# Antibody Fv design against an Arthrobacter EthD family reductase

Target, EthD family reductase (residues unprefixed below): MTYTLAFLTRPKPGITLEKFYQHYTEVHRPLAEKLPGLLSYRQTRILKEGYRGDDAIDYAAYSEYTFENEGDAATAFESPEGIALNEDTGRFMDWPSVLTIPLAELGTYRS

Starting Fv (heavy chain H:, light chain L:, each numbered sequentially): VH: QVQLVQSGAEVKKPGASVKVSCKASGYTFTDYSMHWVRQAPGQGLEWIGKIGPENGKAHFNQKFEDRATLTVDRSTSTVYMELSSLRSEDTAVYYCAKIGYNSRDYWGQGTTVTVSS VL: DIQMTQSPSSLSASVGDRVTITCRTSGNVHAYLAWYQQKPGKAPKLLIYNIANLADAVPSRFSGSGSGTDYTLTISSLQPEDFATYYCQHHGIIGLTFGGGTKVEIK

Predicted complex (target, then binder):
Amino acid sequence: MTYTLAFLTRPKPGITLEKFYQHYTEVHRPLAEKLPGLLSYRQTRILKEGYRGDDAIDYAAYSEYTFENEGDAATAFESPEGIALNEDTGRFMDWPSVLTIPLAELGTYRS
Amino acid sequence: QVQLVQSGAEVKKPGASVKVSCKASGYTFTDYSMHWVRQAPGQGLEWIGKIGPENGKAHFNQKFEDRATLTVDRSTSTVYMELSSLRSEDTAVYYCAKIGYNSRDYWGQGTTVTVSS
Amino acid sequence: DIQMTQSPSSLSASVGDRVTITCRTSGNVHAYLAWYQQKPGKAPKLLIYNIANLADAVPSRFSGSGSGTDYTLTISSLQPEDFATYYCQHHGIIGLTFGGGTKVEIK
């Protein structure tokens, strides 16, 4: 059974959504793709029509990192590549509001 | 209402083993890892390890890897922590705890283990 | 392995005082830092998660801050029920690490 670590994220104060998504795709994505043992990576932006209001928790992005097991995930994020990725997170994402969501897949469907 | 109810106090001699139980209720048992943490008298908190109740996989603090065993009984929603080759420095209160990244913690009441000759 | 150093190890303060406790980490723990309160004979109680978020039913006089390797728990106006030992804690993907604790005594 694979192990997925998912994240809900939003910009640091003072960073526009436009700059956030630009950095996310141009800088953060290449760093994420270098994680050792990474089986798949899913990077998405949250469409605002599904999220209402001006409250303090207005998430902008959702991502998934899938590994063979929990140990491989830990190794990846503790590696030099993982350290670099998390340092980059601190440049444009609001660390205190990050939601960290471990996932176990129940199934998928593809047609 | 989440509850973690641990087994009662234990008195052991050096070299023996102890097995502490932690019965969980009030949540989906298989959705969360169960952590074990101990505290020697007058000392701080020390993580022993965790077990995933769905897959039965355990991970340990390196200090305890050789002596600690974690097991799960899904039918009774109970986790067991066994510590072998006991020494006087293993005298402590042992806690089970449901700990997550972003959620409330729940802790058992603690189990006092005393190791004396 | 993340090492966590709390300071001070103990302090005495009067009701109404502002109390500050620090936690220094051996590496960047990012958002994965929490603060716990423990009273004698009781299990630890979560106060703050993800650096600065108050856990349920925690009074607003408690606050957390910090980034990188330096983190702070502040009690803005100390109350008699705040007599306790406080621990910082790092939540890794697999394991947990606790600071050595700070005992707060009310004078």

The structures here were modeled, and every effect on binding is a prediction drawn from them, not a measurement.

Trial 1. The predicted effect of H:Y101R on binding, judged against the starting design, was a reduction. The CDR-H3 tyrosine had rested on target strand residues T100 and P102, and the arginine could not be placed reliably. A flat ring probably suited that uncharged surface better than a flexible cation.

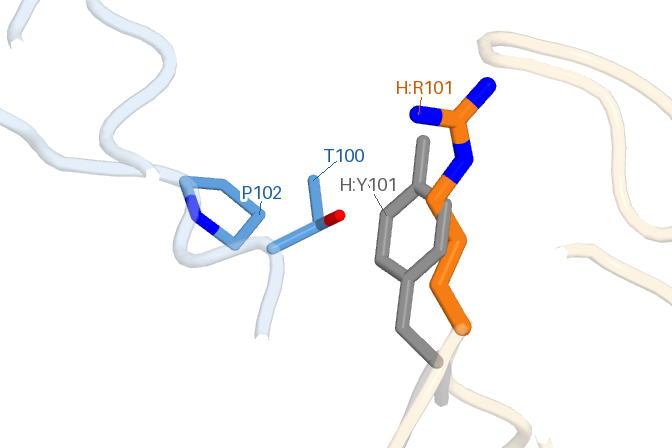
H:Y101R beside target T100 and P102, with the old side chain gray, the new one orange and target residues blue. In every panel, a dashed line is a polar contact in that particular model; the text counts only contacts that most of the models share.

Trial 2. Against the incumbent, still the starting design, H:N102H/L:I94H lost on predicted affinity. H:H102 kept the asparagine's packing on L99 and its hydrogen bond to the T100 backbone, and also packed against T100. In CDR-L3, L:H94 retained helix residue A74 but gave up the isoleucine's contact with E70. That loss may have mattered, though neither substitution was tested alone.

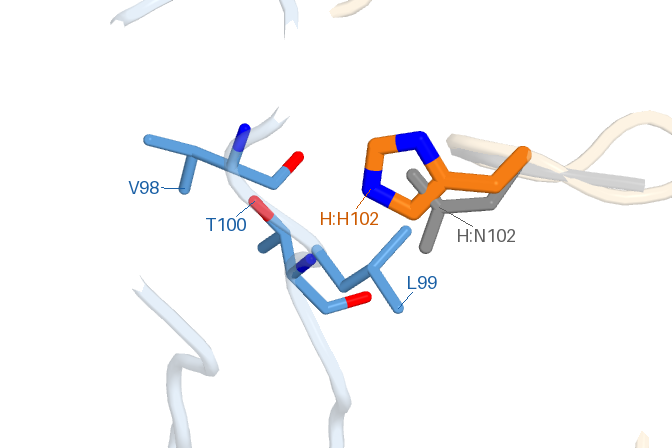
H:N102H with target V98, L99 and T100.

Trial 3. H:N102L/L:Y32D/L:I93L/L:I94L was predicted to make the Fv bind much worse, and it yielded no dependable pose. Leucine lacked the polar side chain of H:N102, while aspartate removed the CDR-L1 ring that lay on W95 and hydrogen-bonded to T100. The CDR-L3 leucines also reshaped the hydrophobic pair facing the A74 helix. No single cause could be picked out.

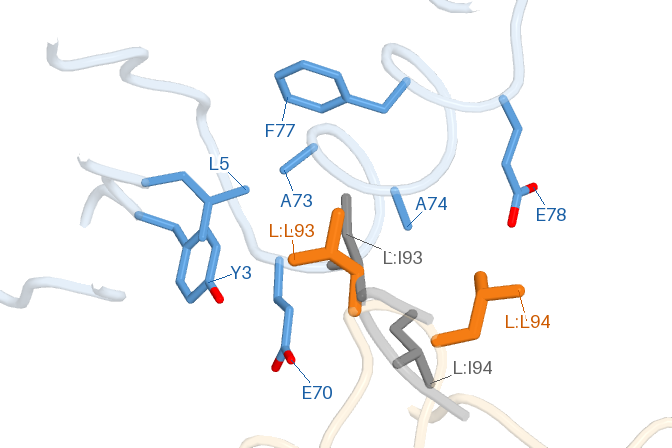
L:I93L/L:I94L with target Y3, L5, E70, A74 and F77.

Trial 4. L:H30G/L:I51M left the modeled hold on the target tighter, and the variant became the incumbent. Glycine gave up most of the histidine's packing on N86 and W95, but nearby L:N28 now packed on N86 and hydrogen-bonded to it through its own backbone. In CDR-L2, the longer methionine settled on P96, which isoleucine had only grazed, and L:A52 joined it. Together the substitutions may have let both loops seat more closely.

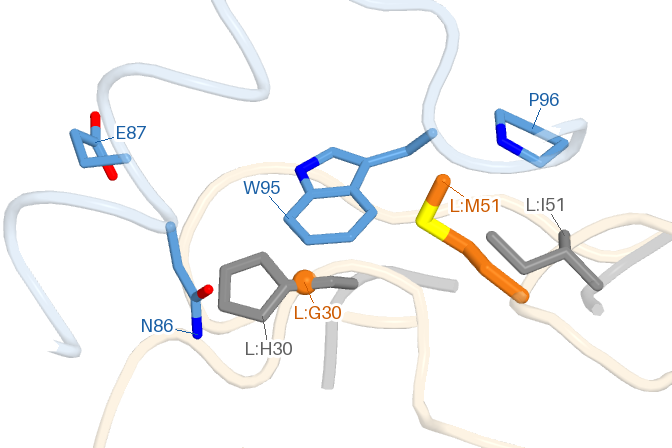
L:H30G/L:I51M with target N86, E87, W95 and P96.

Trial 5. In silico, L:G30I/L:N50F/L:I93R/L:I94G was expected to lower affinity sharply. Its pose was uncertain. L:I93 had occupied a largely nonpolar patch of Y3, L5, A73, A74 and F77, with E70 at its edge, plausibly a poor home for arginine. The variant also removed the L:I94 side chain, added bulk at L:30 and replaced L:N50, which had hydrogen-bonded to the V98 backbone.

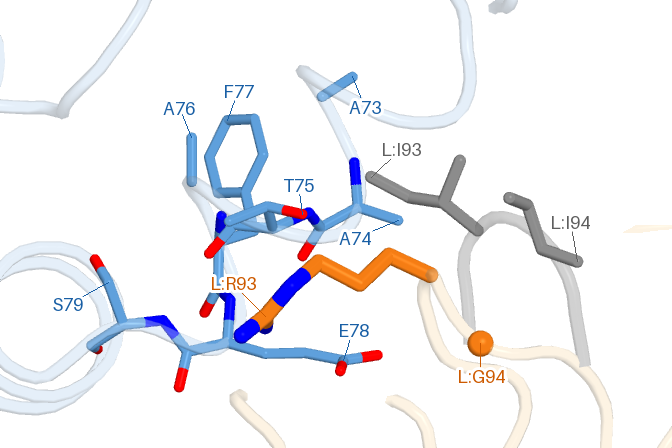
L:I93R/L:I94G laid onto the earlier design's pose, near target A73, A74, F77 and E78.

Trial 6. The computed effect of H:K50R/H:H59L on binding was a large reduction. Arginine preserved the lysine's salt bridge from CDR-H2 to E70, and leucine brushed E70 as lightly as histidine had. These contacts did not explain the drop.

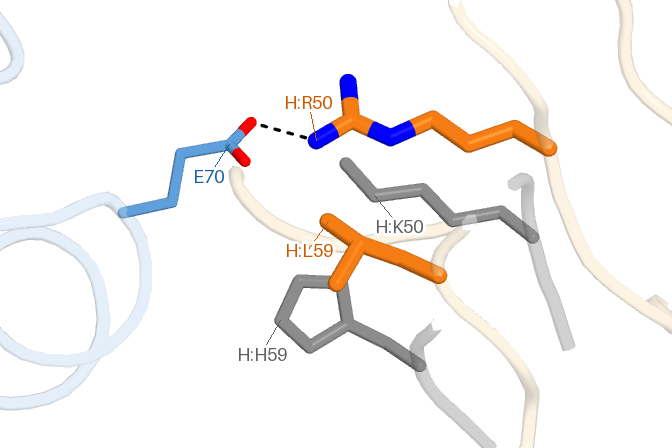
H:K50R/H:H59L with target E70.

Trial 7. Against the incumbent, L:I93V won on predicted affinity and was carried forward. Valine stayed on Y3, A73, A74 and F77 but no longer reached L5 or E70. This lone substitution kept the branched, hydrophobic character with one carbon fewer, suggesting that the smaller residue fitted more comfortably against the helix.

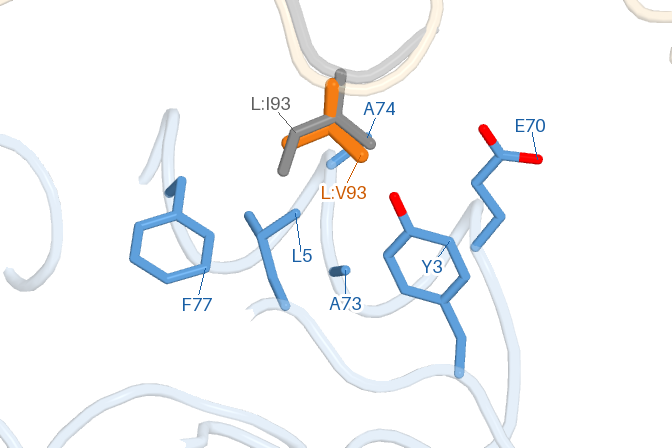
L:I93V with target Y3, L5, E70, A73, A74 and F77.

Trial 8. H:K50R/L:Y32L/L:A52G/L:G92Q was predicted to make binding much worse, and no pose could be trusted. Leucine could not offer the tyrosine's hydrogen bond to T100, and glycine removed the methyl group resting on P96. Glutamine added bulk near E78, while arginine altered the partner of E70. Any of these could have contributed.

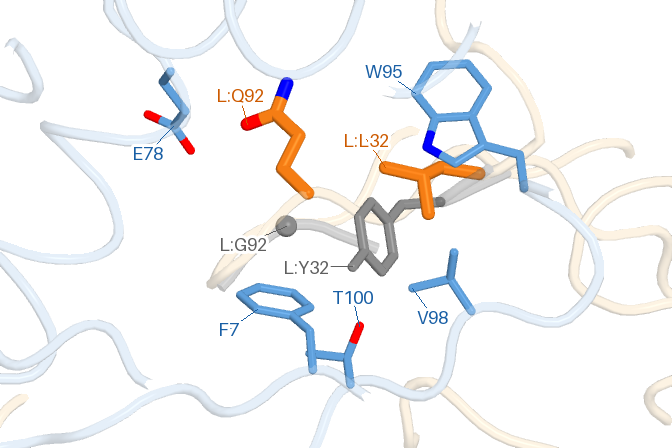
L:Y32L/L:G92Q with target F7, E78, W95, V98 and T100.

Trial 9. H:K57E left the predicted hold on the target about as it was, and the incumbent stayed. Neither lysine nor glutamate made lasting contact from this CDR-H2 position, which probably explained why a charge reversal mattered so little.

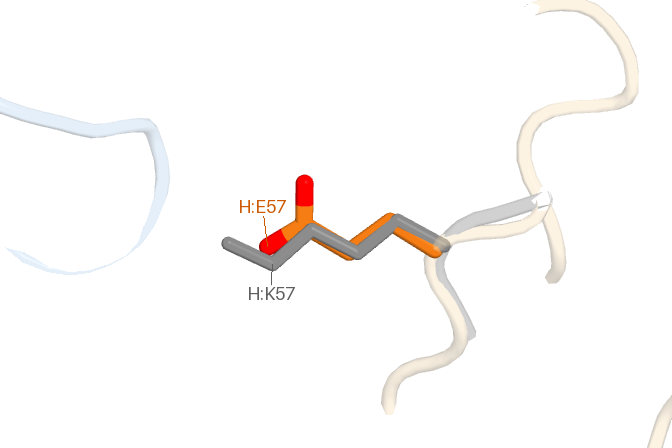
H:K57E, with no target residue close enough to draw.

Trial 10. In silico, L:V29I was not expected to alter affinity appreciably, and it was not kept. Both side chains only skimmed N86, so the extra carbon apparently found nothing useful to pack against.

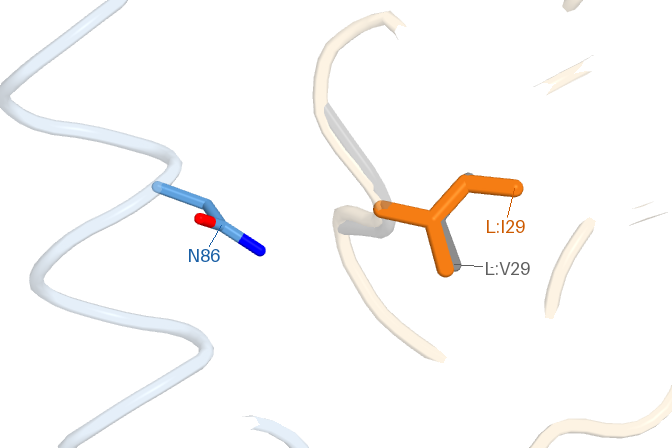
L:V29I with target N86.

Trial 11. The modeled effect of H:N102R/L:V29G/L:A31N/L:Y32D on binding was a large reduction. L:N31 added hydrogen bonds to the W95 and V98 backbones, and L:G29 stayed marginal. However, L:D32 lost the tyrosine's contacts with W95 and T100, and H:R102 lost the bond to the T100 backbone and most of its contact with L99. H:Y101 also traded P102 for L99, and L:A52 left P96. The gains apparently could not offset the weakened attachment around T100.

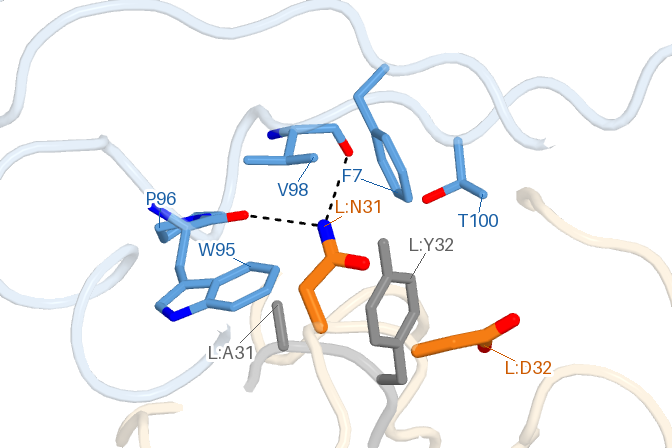
L:A31N/L:Y32D with target F7, W95, P96, V98 and T100.

Trial 12. Against the incumbent, H:Y101R/L:G27Y/L:G30D/L:I94Y lost heavily on predicted affinity. It gave no reliable pose. H:Y101R had already been unfavorable alone. The other substitutions put side chains on two CDR-L1 glycines, near I83 and near N86 and W95, and a large ring where L:I94 had met E70 and A74. Crowding may have added to the cost.

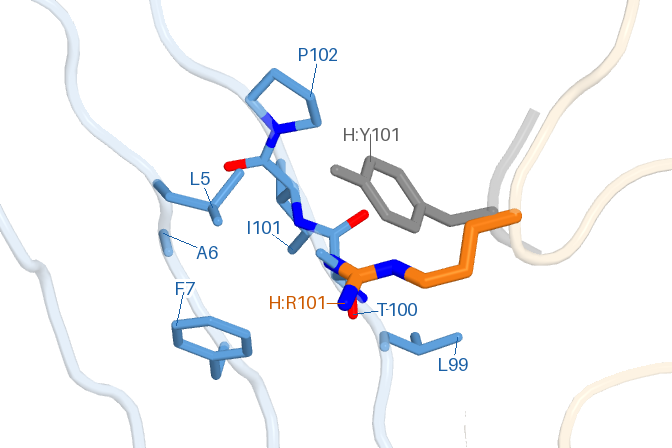
H:Y101R laid onto the earlier design's pose, near target L5, F7, L99, T100 and P102.

Trial 13. H:Y101W/L:N28A was predicted to make the Fv bind worse. Tryptophan kept the packing on T100 and P102, and L:V93 regained L5. L:A28, however, only grazed I83 and N86, whereas asparagine had packed on N86 and E87 and hydrogen-bonded to N86 through its backbone. Looser CDR-L1 contact was a possible cause in this combination.

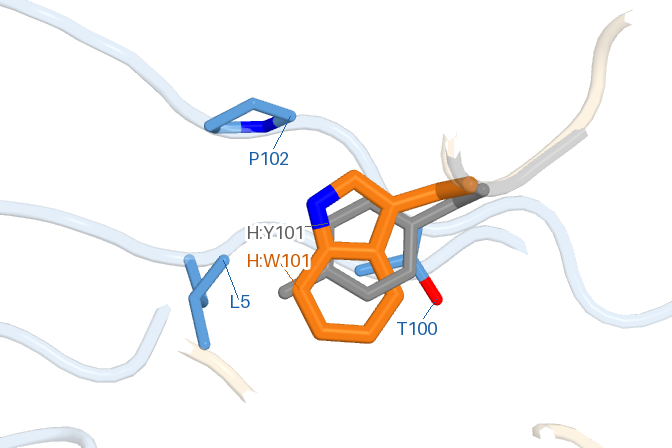
H:Y101W with target L5, T100 and P102.

Trial 14. L:A31L/L:I94L left the computed hold on the target much looser. Each leucine kept its predecessor's contacts and added one, V98 for L:L31 and G71 for L:L94, while L:Y32 came off W95. Extra bulk or different branching may have disturbed the fit, but the contacts did not account for so large a drop.

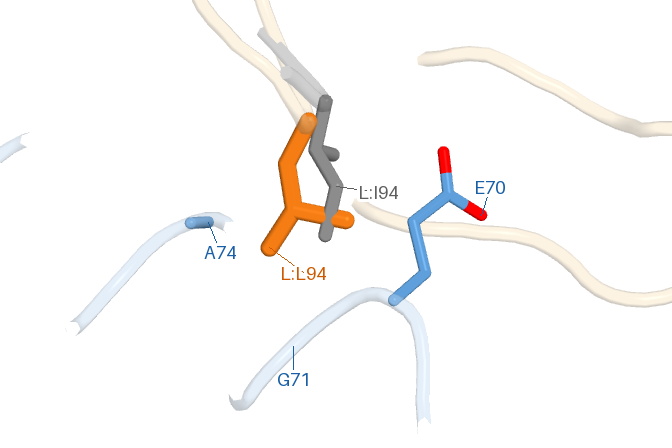
L:I94L with target E70, G71 and A74.

Trial 15. In silico, H:Y101P/H:N102R/L:A31T/L:N50Y was expected to lower affinity greatly. The complex could not be modeled with confidence. Proline removed the ring lying on T100 and P102 and constrained CDR-H3, and threonine enlarged the residue against W95. Both asparagines that had bonded to the target backbone, at T100 and V98, were also replaced. Several attachments probably suffered together.

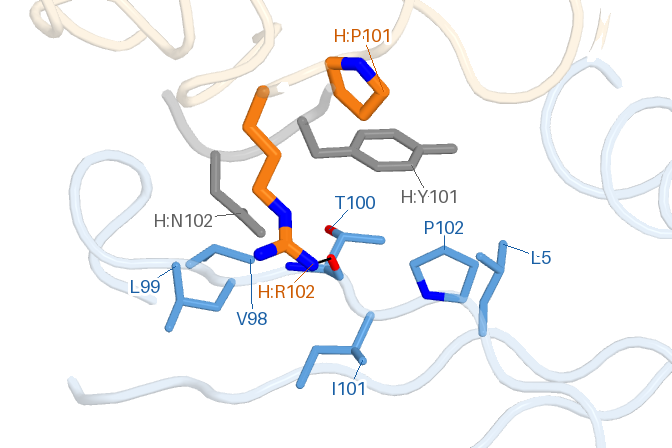
H:Y101P/H:N102R with target L5, V98, L99, T100 and P102.

Trial 16. The predicted effect of H:G52K/H:Y101W on binding was roughly neutral, so the incumbent stayed. Where glycine had made no steady contact, lysine formed a salt bridge to E70. The larger ring of tryptophan reached L5 as well as T100 and P102. H:H59 lost a hydrogen bond it had made to E70 in the incumbent, which may have offset those gains.

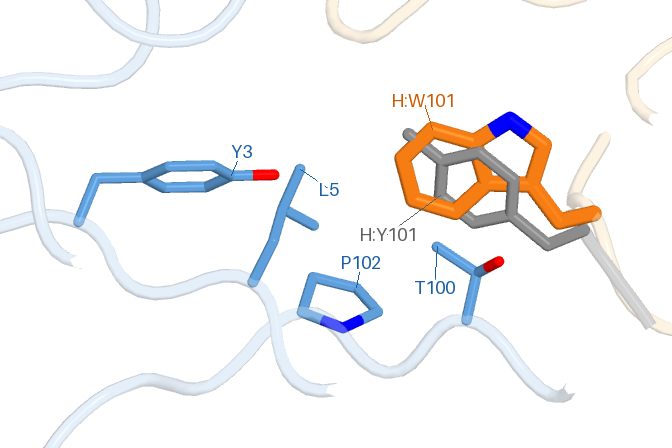
H:Y101W with target Y3, L5, T100 and P102.

Trial 17. Against the incumbent, H:G52K/H:I99V/H:Y101W/L:N28A won on predicted affinity, and all four substitutions were kept. H:K52 and H:W101 repeated their contacts from trial 16, while H:V99, like the isoleucine before it, made no lasting contact. L:A28 lacked the hydrogen bond to N86 but this time packed on N86, E87 and W95. L:A31 gained V98, L:M51 gained W95, and L:N50 bonded to the P96 backbone, although L:Y32 left W95 and H:H59 lost its bond to E70. Since the pairs in trials 13 and 16 had not helped, the gain appeared to depend on the combination, perhaps with H:I99V acting indirectly.

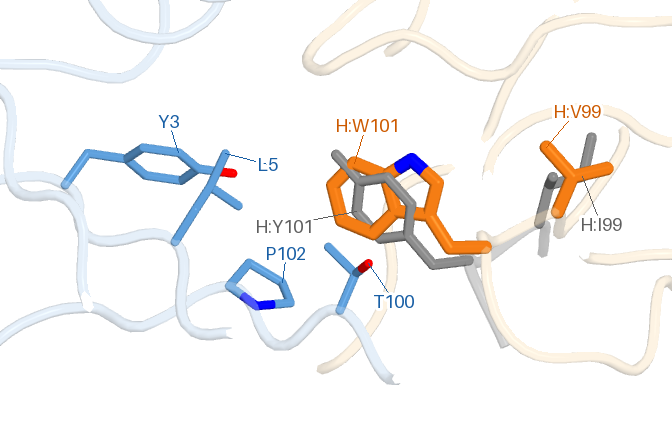
H:Y101W/H:I99V with target Y3, L5, T100 and P102.

The trial 17 variant was the best overall, with a confidently modeled interface and far better predicted binding than the start. It carried H:G52K/H:I99V/H:Y101W/L:N28A/L:H30G/L:I51M/L:I93V.

Final Fv: VH: QVQLVQSGAEVKKPGASVKVSCKASGYTFTDYSMHWVRQAPGQGLEWIGKIKPENGKAHFNQKFEDRATLTVDRSTSTVYMELSSLRSEDTAVYYCAKVGWNSRDYWGQGTTVTVSS VL: DIQMTQSPSSLSASVGDRVTITCRTSGAVGAYLAWYQQKPGKAPKLLIYNMANLADAVPSRFSGSGSGTDYTLTISSLQPEDFATYYCQHHGVIGLTFGGGTKVEIK

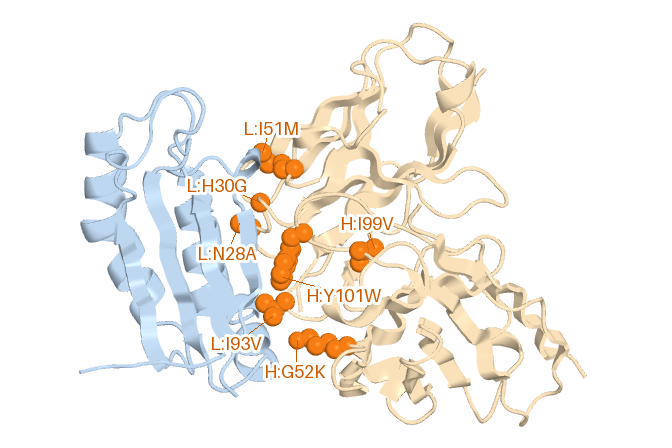
The final complex, with the target pale blue, the binder pale orange and side chains that differ from the start as orange spheres.

Along the target's W95 to P102 stretch, the predictions favored aromatic packing combined with hydrogen bonds. That meant tryptophan or tyrosine at H:101 over T100 and P102, tyrosine at L:32 bonding to T100, and asparagines at H:102, L:50 and L:53 bonding to the target backbone. Around N86, W95 and P96, the best design used small residues at L:28, L:30, L:31 and L:52, with methionine at L:51.

On the helix carrying A74 and F77, the predictions favored compact, branched hydrophobic residues, namely valine at L:93 and isoleucine at L:94. Target E70 was paired with lysines at H:50 and H:52, though the second was never shown to help alone. L:D1 remained near the like charge of E78, and no trial changed it.

The clearest thing to avoid was arginine at H:101. Every variant replacing H:K50, H:N102, L:A31, L:Y32, L:N50 or L:I94 also had lower predicted affinity, but always with other substitutions present, so the case for preserving each was less certain. Added contacts were an unreliable guide, and the predictions favored a close fit over extra bulk.